# Point mutations in a minibinder against a DUF86 domain-containing protein

The target is a DUF86 domain-containing protein. Its site spans helices and adjoining loops, where hydrophobic side chains lie among charged ones.

Target sequence: MTRDAAVLLDDILESIEKIEEYARGANERDFKSDGLMQDAILRRLELIGEAVKSIPEKTRSENPRVPWREIAGLRDVLIHAYFGVEPERVWKVVKRDLPALKREATRLRDSLKKR

Starting binder, 66 residues: SEAEIAAAEQLLLGHLAQYDLILFRYYFGLNMGGATPAEIAQLAREAVEMRRMIREARRELRRLRQ

Backbone model:
């Protein structure tokens, strides 16, 4: 049980690291004008949302400060309705929110692996 | 018309997606840190405005489907 959550957190961390790689050296204007970068980053955000949906409820309830429902909801938004979203809001998720998610996912993954 | 209905449906879907992203950023900033009080307040204002736009889009869609 705890090993499954740790694997899913590893998947989340891999996707964050790929997003960081895709965004390296870029600014908001670059992101807004680069459809390939947008598609690559969006795909990784979708994978993060899918992984969060699979994290056991016990793990989610033990870590309530993480907005699990909203992270999982990103997948549905991005698959079905990205056309209605301002790209700069997605960029702010990448630059402002993902670093905090990375720190928490690392902490939780490491905690689960020590058990 | 069917074209008007389809356009209204797409507008509503876009508003709902934007609202969900605004809420994501709001709750993430509130709960996980990294957002200033000014940023949180701005997101709250945007969420209120988006809810208003969603209500209007829903009302228009109901009208067109009559």
């Amino acid at each position: 049980m705890t090993r499954d959550a740790a694997v899913l957190l590893d998947d989340i961390l891999e996707s964050i690291e790929k997003i960081e790689e895709y965004a390296r050296g870029a600014n908001e204007r670059d992101f807004k004008s680069d459809g390939l970068m947008q598609d690559a980053i969006l795909r990784r955000l979708e994978l993060i949302g899918e992984a969060v949906k699979s994290i056991p409820e016990k793990t989610r309830s033990e870590n309530p400060r993480v907005p699990w429902r909203e992270i999982a909801g990103l997948r549905d938004v991005l698959i079905h309705a990205y056309f209605g979203v301002e790209p700069e809001r997605v960029w702010k998720v990448v630059k402002r929110d993902l670093p905090a998610l990375k720190r928490e996912a690392t902490r939780l993954r490491d905690s689960l692996k020590k058990r | 018309s069917e074209a008007e209905i389809a356009a209204a449906e797409q507008l509503l879907l876009g508003h709902l997606a934007q609202y969900d992203l605004i809420l994501f950023r709001y709750y993430f900033g509130l709960n996980m840190g990294g957002a200033t009080p000014a940023e949180i307040a701005q997101l709250a204002r945007e969420a209120v405005e988006m809810r208003r736009m969603i209500r209007e889009a829903r009302r228009e869609l109901r009208r067109l489907r009559q």

All structures and binding outcomes here are computed, not measured. Each variant adds one mutation to the current lead, the best design so far.

## Q to N at position 18

Changing Q to N at position 18, in the binder's first helix, makes predicted binding much stronger. Q18 hydrogen-bonds to target E86, including its backbone. The shorter amide keeps the backbone bond, adds one to the backbone of target G84 and rests against R89. This fit to the loop appears to outweigh packing lost by binder A17 and L21, and the variant becomes the lead.

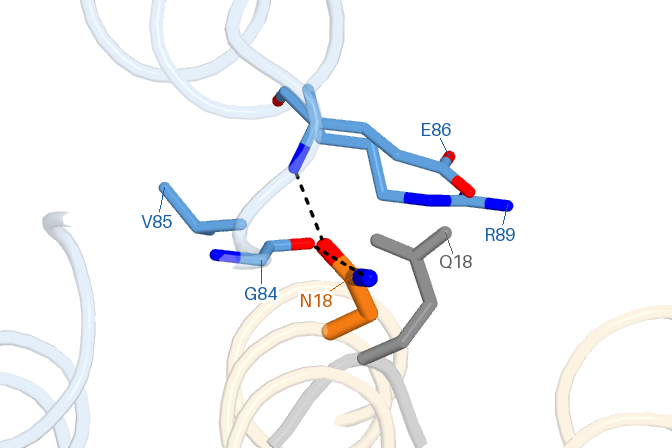
Q to N at position 18, with the old side chain gray, the new one orange and target G84, V85, E86 and R89 blue. The close-ups each come from a single predicted structure, whose polar contacts are dashed; the text goes by what most predictions agree on, which may be fewer bonds.

## A to V at position 17

Predicted binding is reduced by A to V at position 17. The first-helix alanine only grazes target V77 and V85, whereas valine presses against both and A81. The added contact does not explain the loss, and alanine stays.

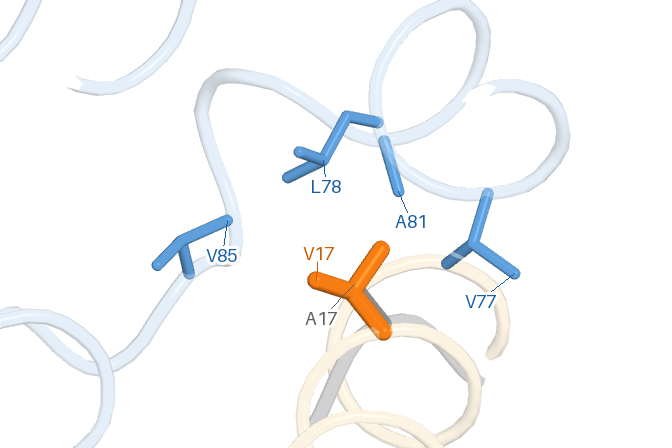
A to V at position 17, near target V77, A81 and V85.

## Y to K at position 27

With Y to K at position 27, predicted binding is essentially unchanged. Both side chains reach from the first helix to target E70, and lysine adds a salt bridge, perhaps offset by the cost of desolvating the charges. The lead keeps tyrosine.

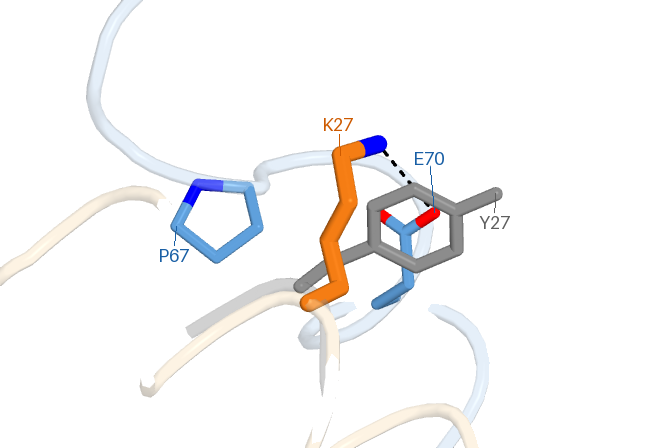
Y to K at position 27, beside target P67 and E70.

## F to R at position 24

Mutating F to R at position 24 greatly weakens predicted binding. F24, on the first helix, contacts target I71, L74 and V93 along with E70 and D97. The arginine variant cannot be placed reliably and is dropped, suggesting that this patch resists a charge despite its acidic neighbours.

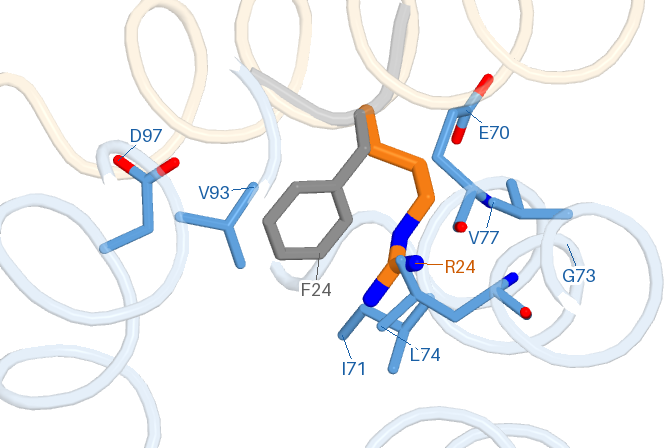
F to R at position 24, overlaid on the lead's pose with target I71, L74 and V93.

## F to W at position 28

F to W at position 28 leaves predicted binding about the same. Either ring on the first helix meets target P67, A100 and L101. Tryptophan trades target D97 for I71, while binder N31 gains a hydrogen bond to the target R65 backbone. A larger aromatic seems tolerated, but phenylalanine is retained.

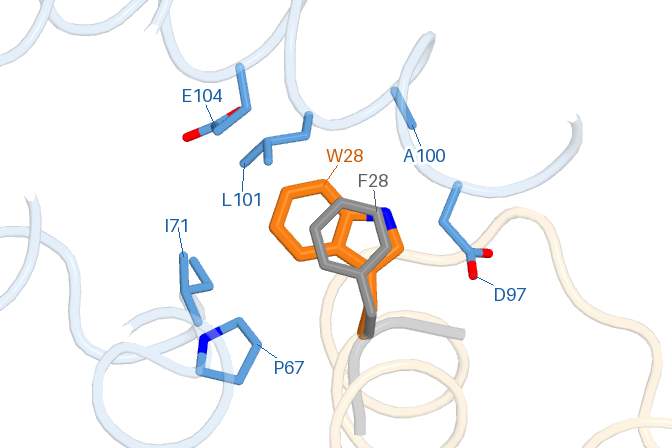
F to W at position 28, among target P67, I71, A100 and L101.

## F to E at position 28

With F to E at position 28, predicted binding is far weaker. No dependable complex emerges, plausibly because a carboxylate replaces the ring between target P67 and L101, close to acidic D97. The current lead stands.

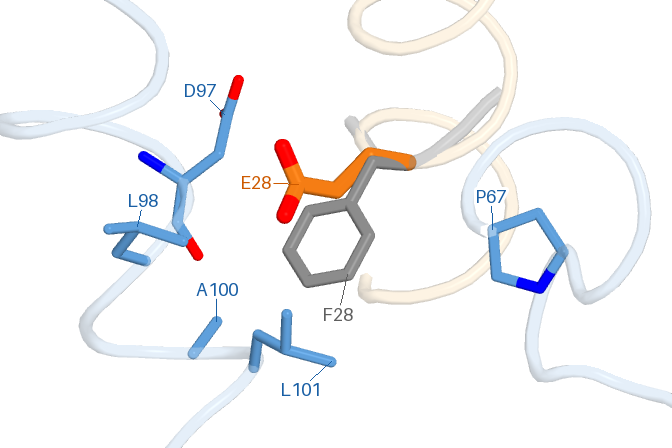
F to E at position 28, overlaid on the lead's pose with target P67, D97 and L101.

## N to Y at position 18

Changing N to Y at position 18 sharply reduces predicted binding. The binder's placement becomes uncertain. A rigid ring probably cannot reproduce asparagine's hydrogen bonds to the target backbone at G84 and E86, and N18 is kept.

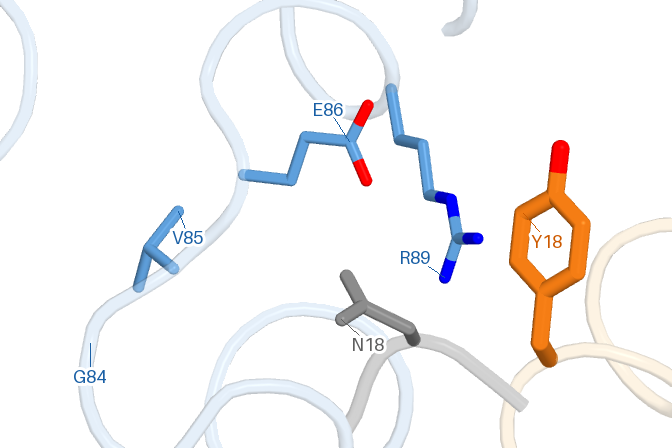
N to Y at position 18, beside target G84, V85 and E86.

## L to Y at position 21

L to Y at position 21 gives weaker predicted binding. The first-helix leucine lies against target V77, V85 and R89, and tyrosine exchanges V85 for L78. Despite new contacts elsewhere, binder N18 loses its bonds to the target backbone, so the larger ring may disturb the fit at the loop. Leucine stays.

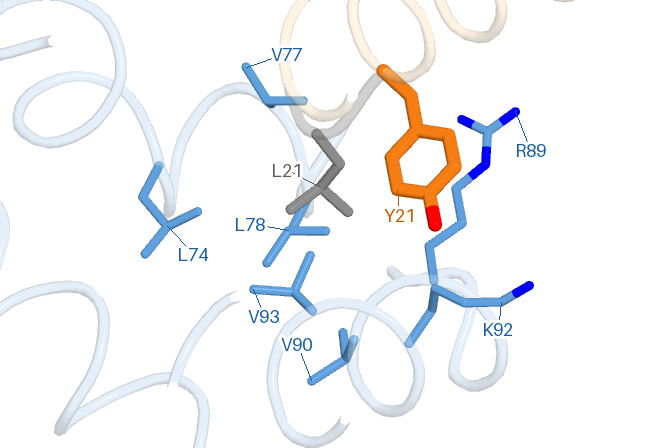
L to Y at position 21, near target V77, L78 and R89.

## I to A at position 22

After a change of I to A at position 22, predicted binding is reduced. Isoleucine extends from the first helix to target R89, which alanine hardly reaches. Lost packing is the likely cause, and the mutation is discarded.

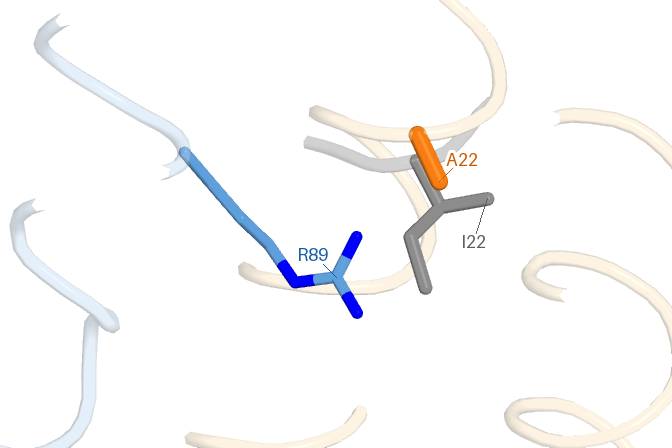
I to A at position 22, facing target R89.

## R to Y at position 25

Mutating R to Y at position 25 makes predicted binding much weaker. R25, on the first helix, runs along target K92 and V93 and forms a salt bridge with D97, despite nearby R96. The tyrosine variant has no reliable binding mode, possibly for lack of that charge pair. Arginine remains.

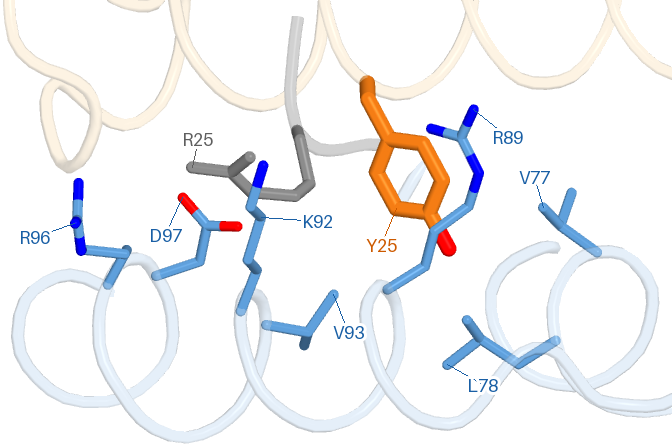
R to Y at position 25, with target K92, V93, R96 and D97.

## F to K at position 24

With F to K at position 24, predicted binding is much weaker. Phenylalanine's packing against target I71, L74 and V93 gives way to an uncertain arrangement. As with arginine here, burying a positive charge among hydrophobic residues is probably costly, and the lead keeps F24.

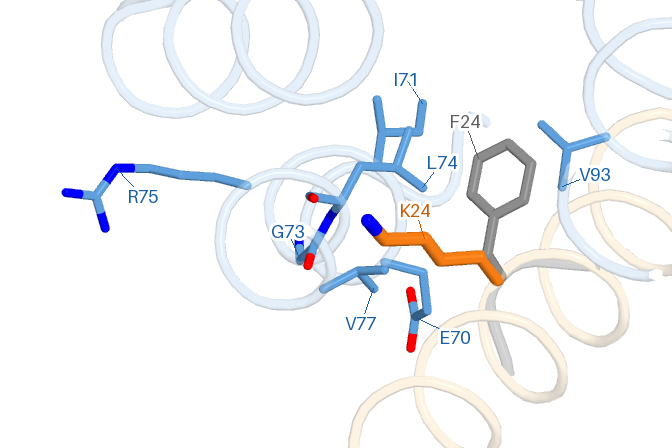
F to K at position 24, overlaid on the lead's pose with target E70, I71, L74 and V93.

## E to Q at position 39

E to Q at position 39, in the second helix, weakens predicted binding. Glutamate forms a salt bridge with target R96, while the similarly sized but neutral glutamine only brushes it. The charge appears to matter, and E39 is retained.

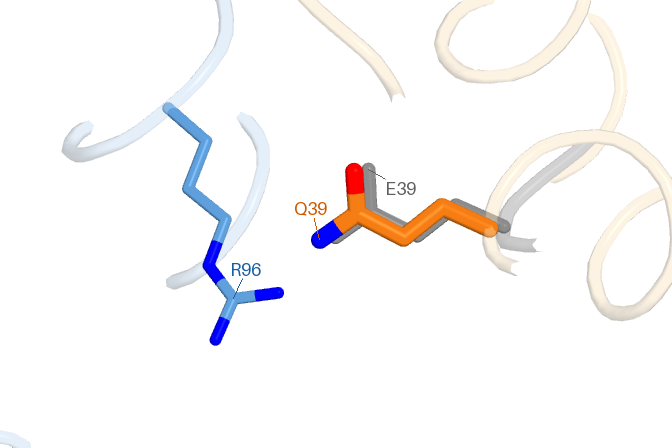
E to Q at position 39, facing target R96.

## D to G at position 20

D to G at position 20 improves predicted binding. The first-helix aspartate sits against target V77, whereas glycine makes no lasting target contact. Removing a carboxylate from a hydrophobic surface may lower the cost of shedding water. This variant becomes the current lead.

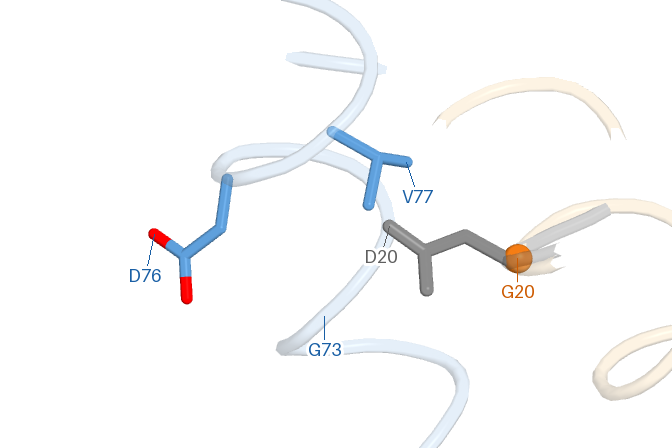
D to G at position 20, near target G73, D76 and V77.

## N to R at position 18

With N to R at position 18, predicted binding shows little change. Arginine keeps the hydrogen bond to the target G84 backbone and swaps the E86 backbone bond for a salt bridge, but approaches positively charged R89. These effects may cancel, and asparagine stays.

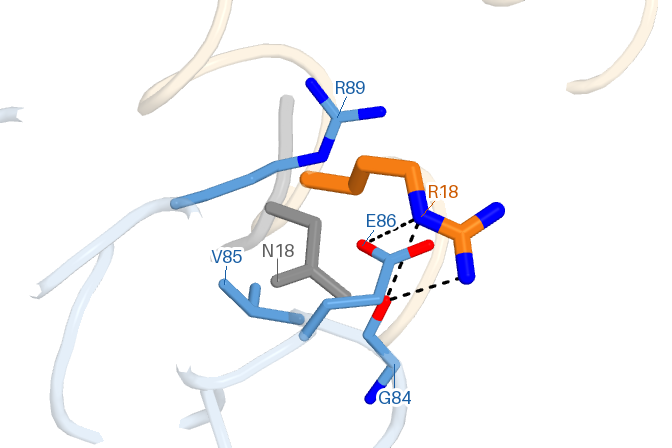
N to R at position 18, beside target G84, E86 and R89.

## G to T at position 34

Changing G to T at position 34, in the binder's loop, strengthens predicted binding. Glycine has no persistent target contact in the current lead. Threonine lies against target R96 and D97, with a backbone hydrogen bond to R96 and a hydrogen bond to D97. These likely anchor the loop, and T34 is carried forward.

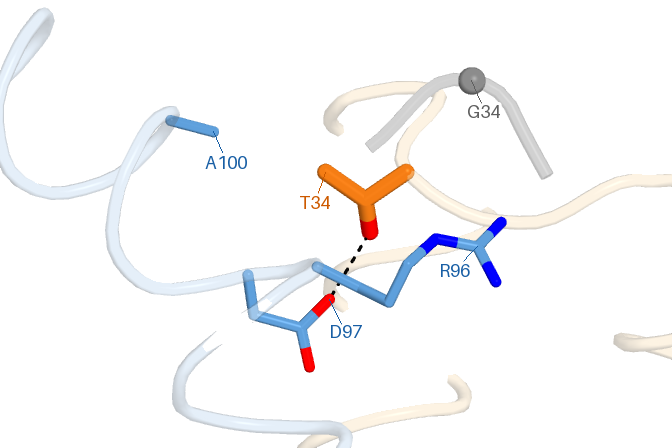
G to T at position 34, near target R96 and D97.

## R to W at position 25

For R to W at position 25, predicted binding is greatly reduced. As with tyrosine, no trustworthy complex results, which suggests that aromatic bulk cannot replace arginine's flexible reach and salt bridge to target D97. The lead is unaltered.

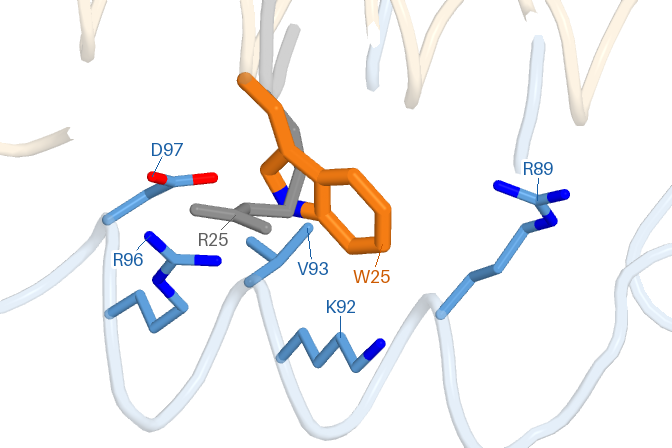
R to W at position 25, with target K92, V93, R96 and D97.

## F to V at position 24

F to V at position 24 improves predicted binding. Valine keeps target L74 and V93, gives up I71 and D97, and picks up E70. Binder M32 gains target V66, while binder T34 loses its packing against D97. A compact hydrophobic residue may let the helix settle better, though the contacts do not establish this. V24 joins the lead.

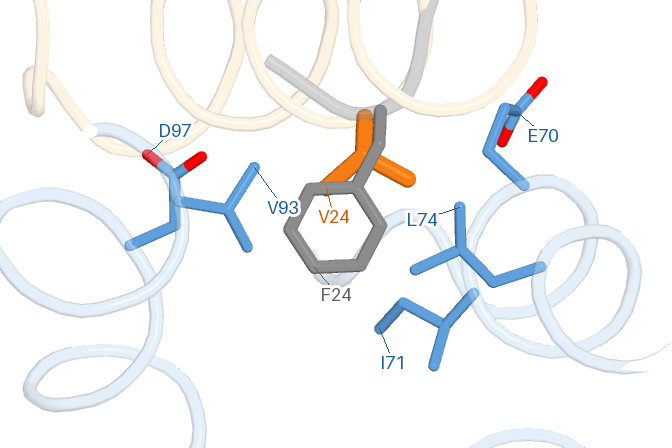
F to V at position 24, among target E70, I71, L74 and V93.

## L to A at position 16

L to A at position 16 leaves predicted binding effectively unchanged. Both residues merely skim target V77 from the first helix, consistent with a peripheral role. Leucine is kept.

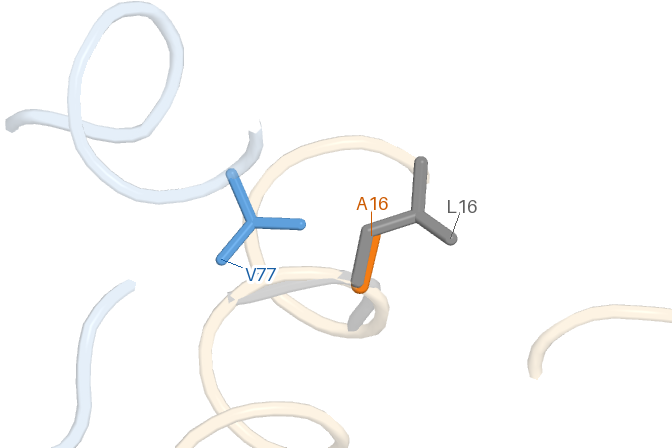
L to A at position 16, near target V77.

## What the target wants from a binder

The best design combines N18, G20, V24 and T34, and its predicted binding is much stronger than that of the starting binder.

Final sequence: SEAEIAAAEQLLLGHLANYGLILVRYYFGLNMGTATPAEIAQLAREAVEMRRMIREARRELRRLRQ

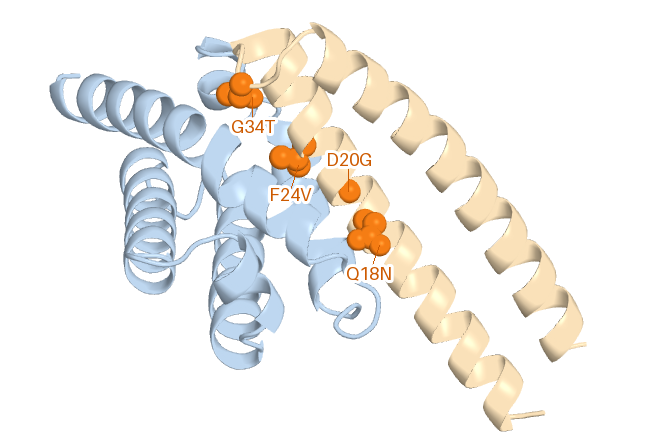
The final complex, with the target pale blue, the binder pale orange and side chains that differ from the start as orange spheres.

The predictions favor a hydrophobic face on the binder's first helix: leucine at 21, isoleucine at 22 against target R89, a compact nonpolar residue at 24 against target L74 and V93, and an aromatic at 28 between target P67 and L101. Small residues do better at 17 and 20, near target V77.

Around that face, they favor a residue at 18 that hydrogen-bonds to the target G84 backbone, binder R25 and T34 paired with target D97, and binder E39 paired with target R96. They disfavor positive charge at 24, negative charge at 28, the aromatics tried at 18, 21 and 25, trimming position 22 and neutralizing position 39.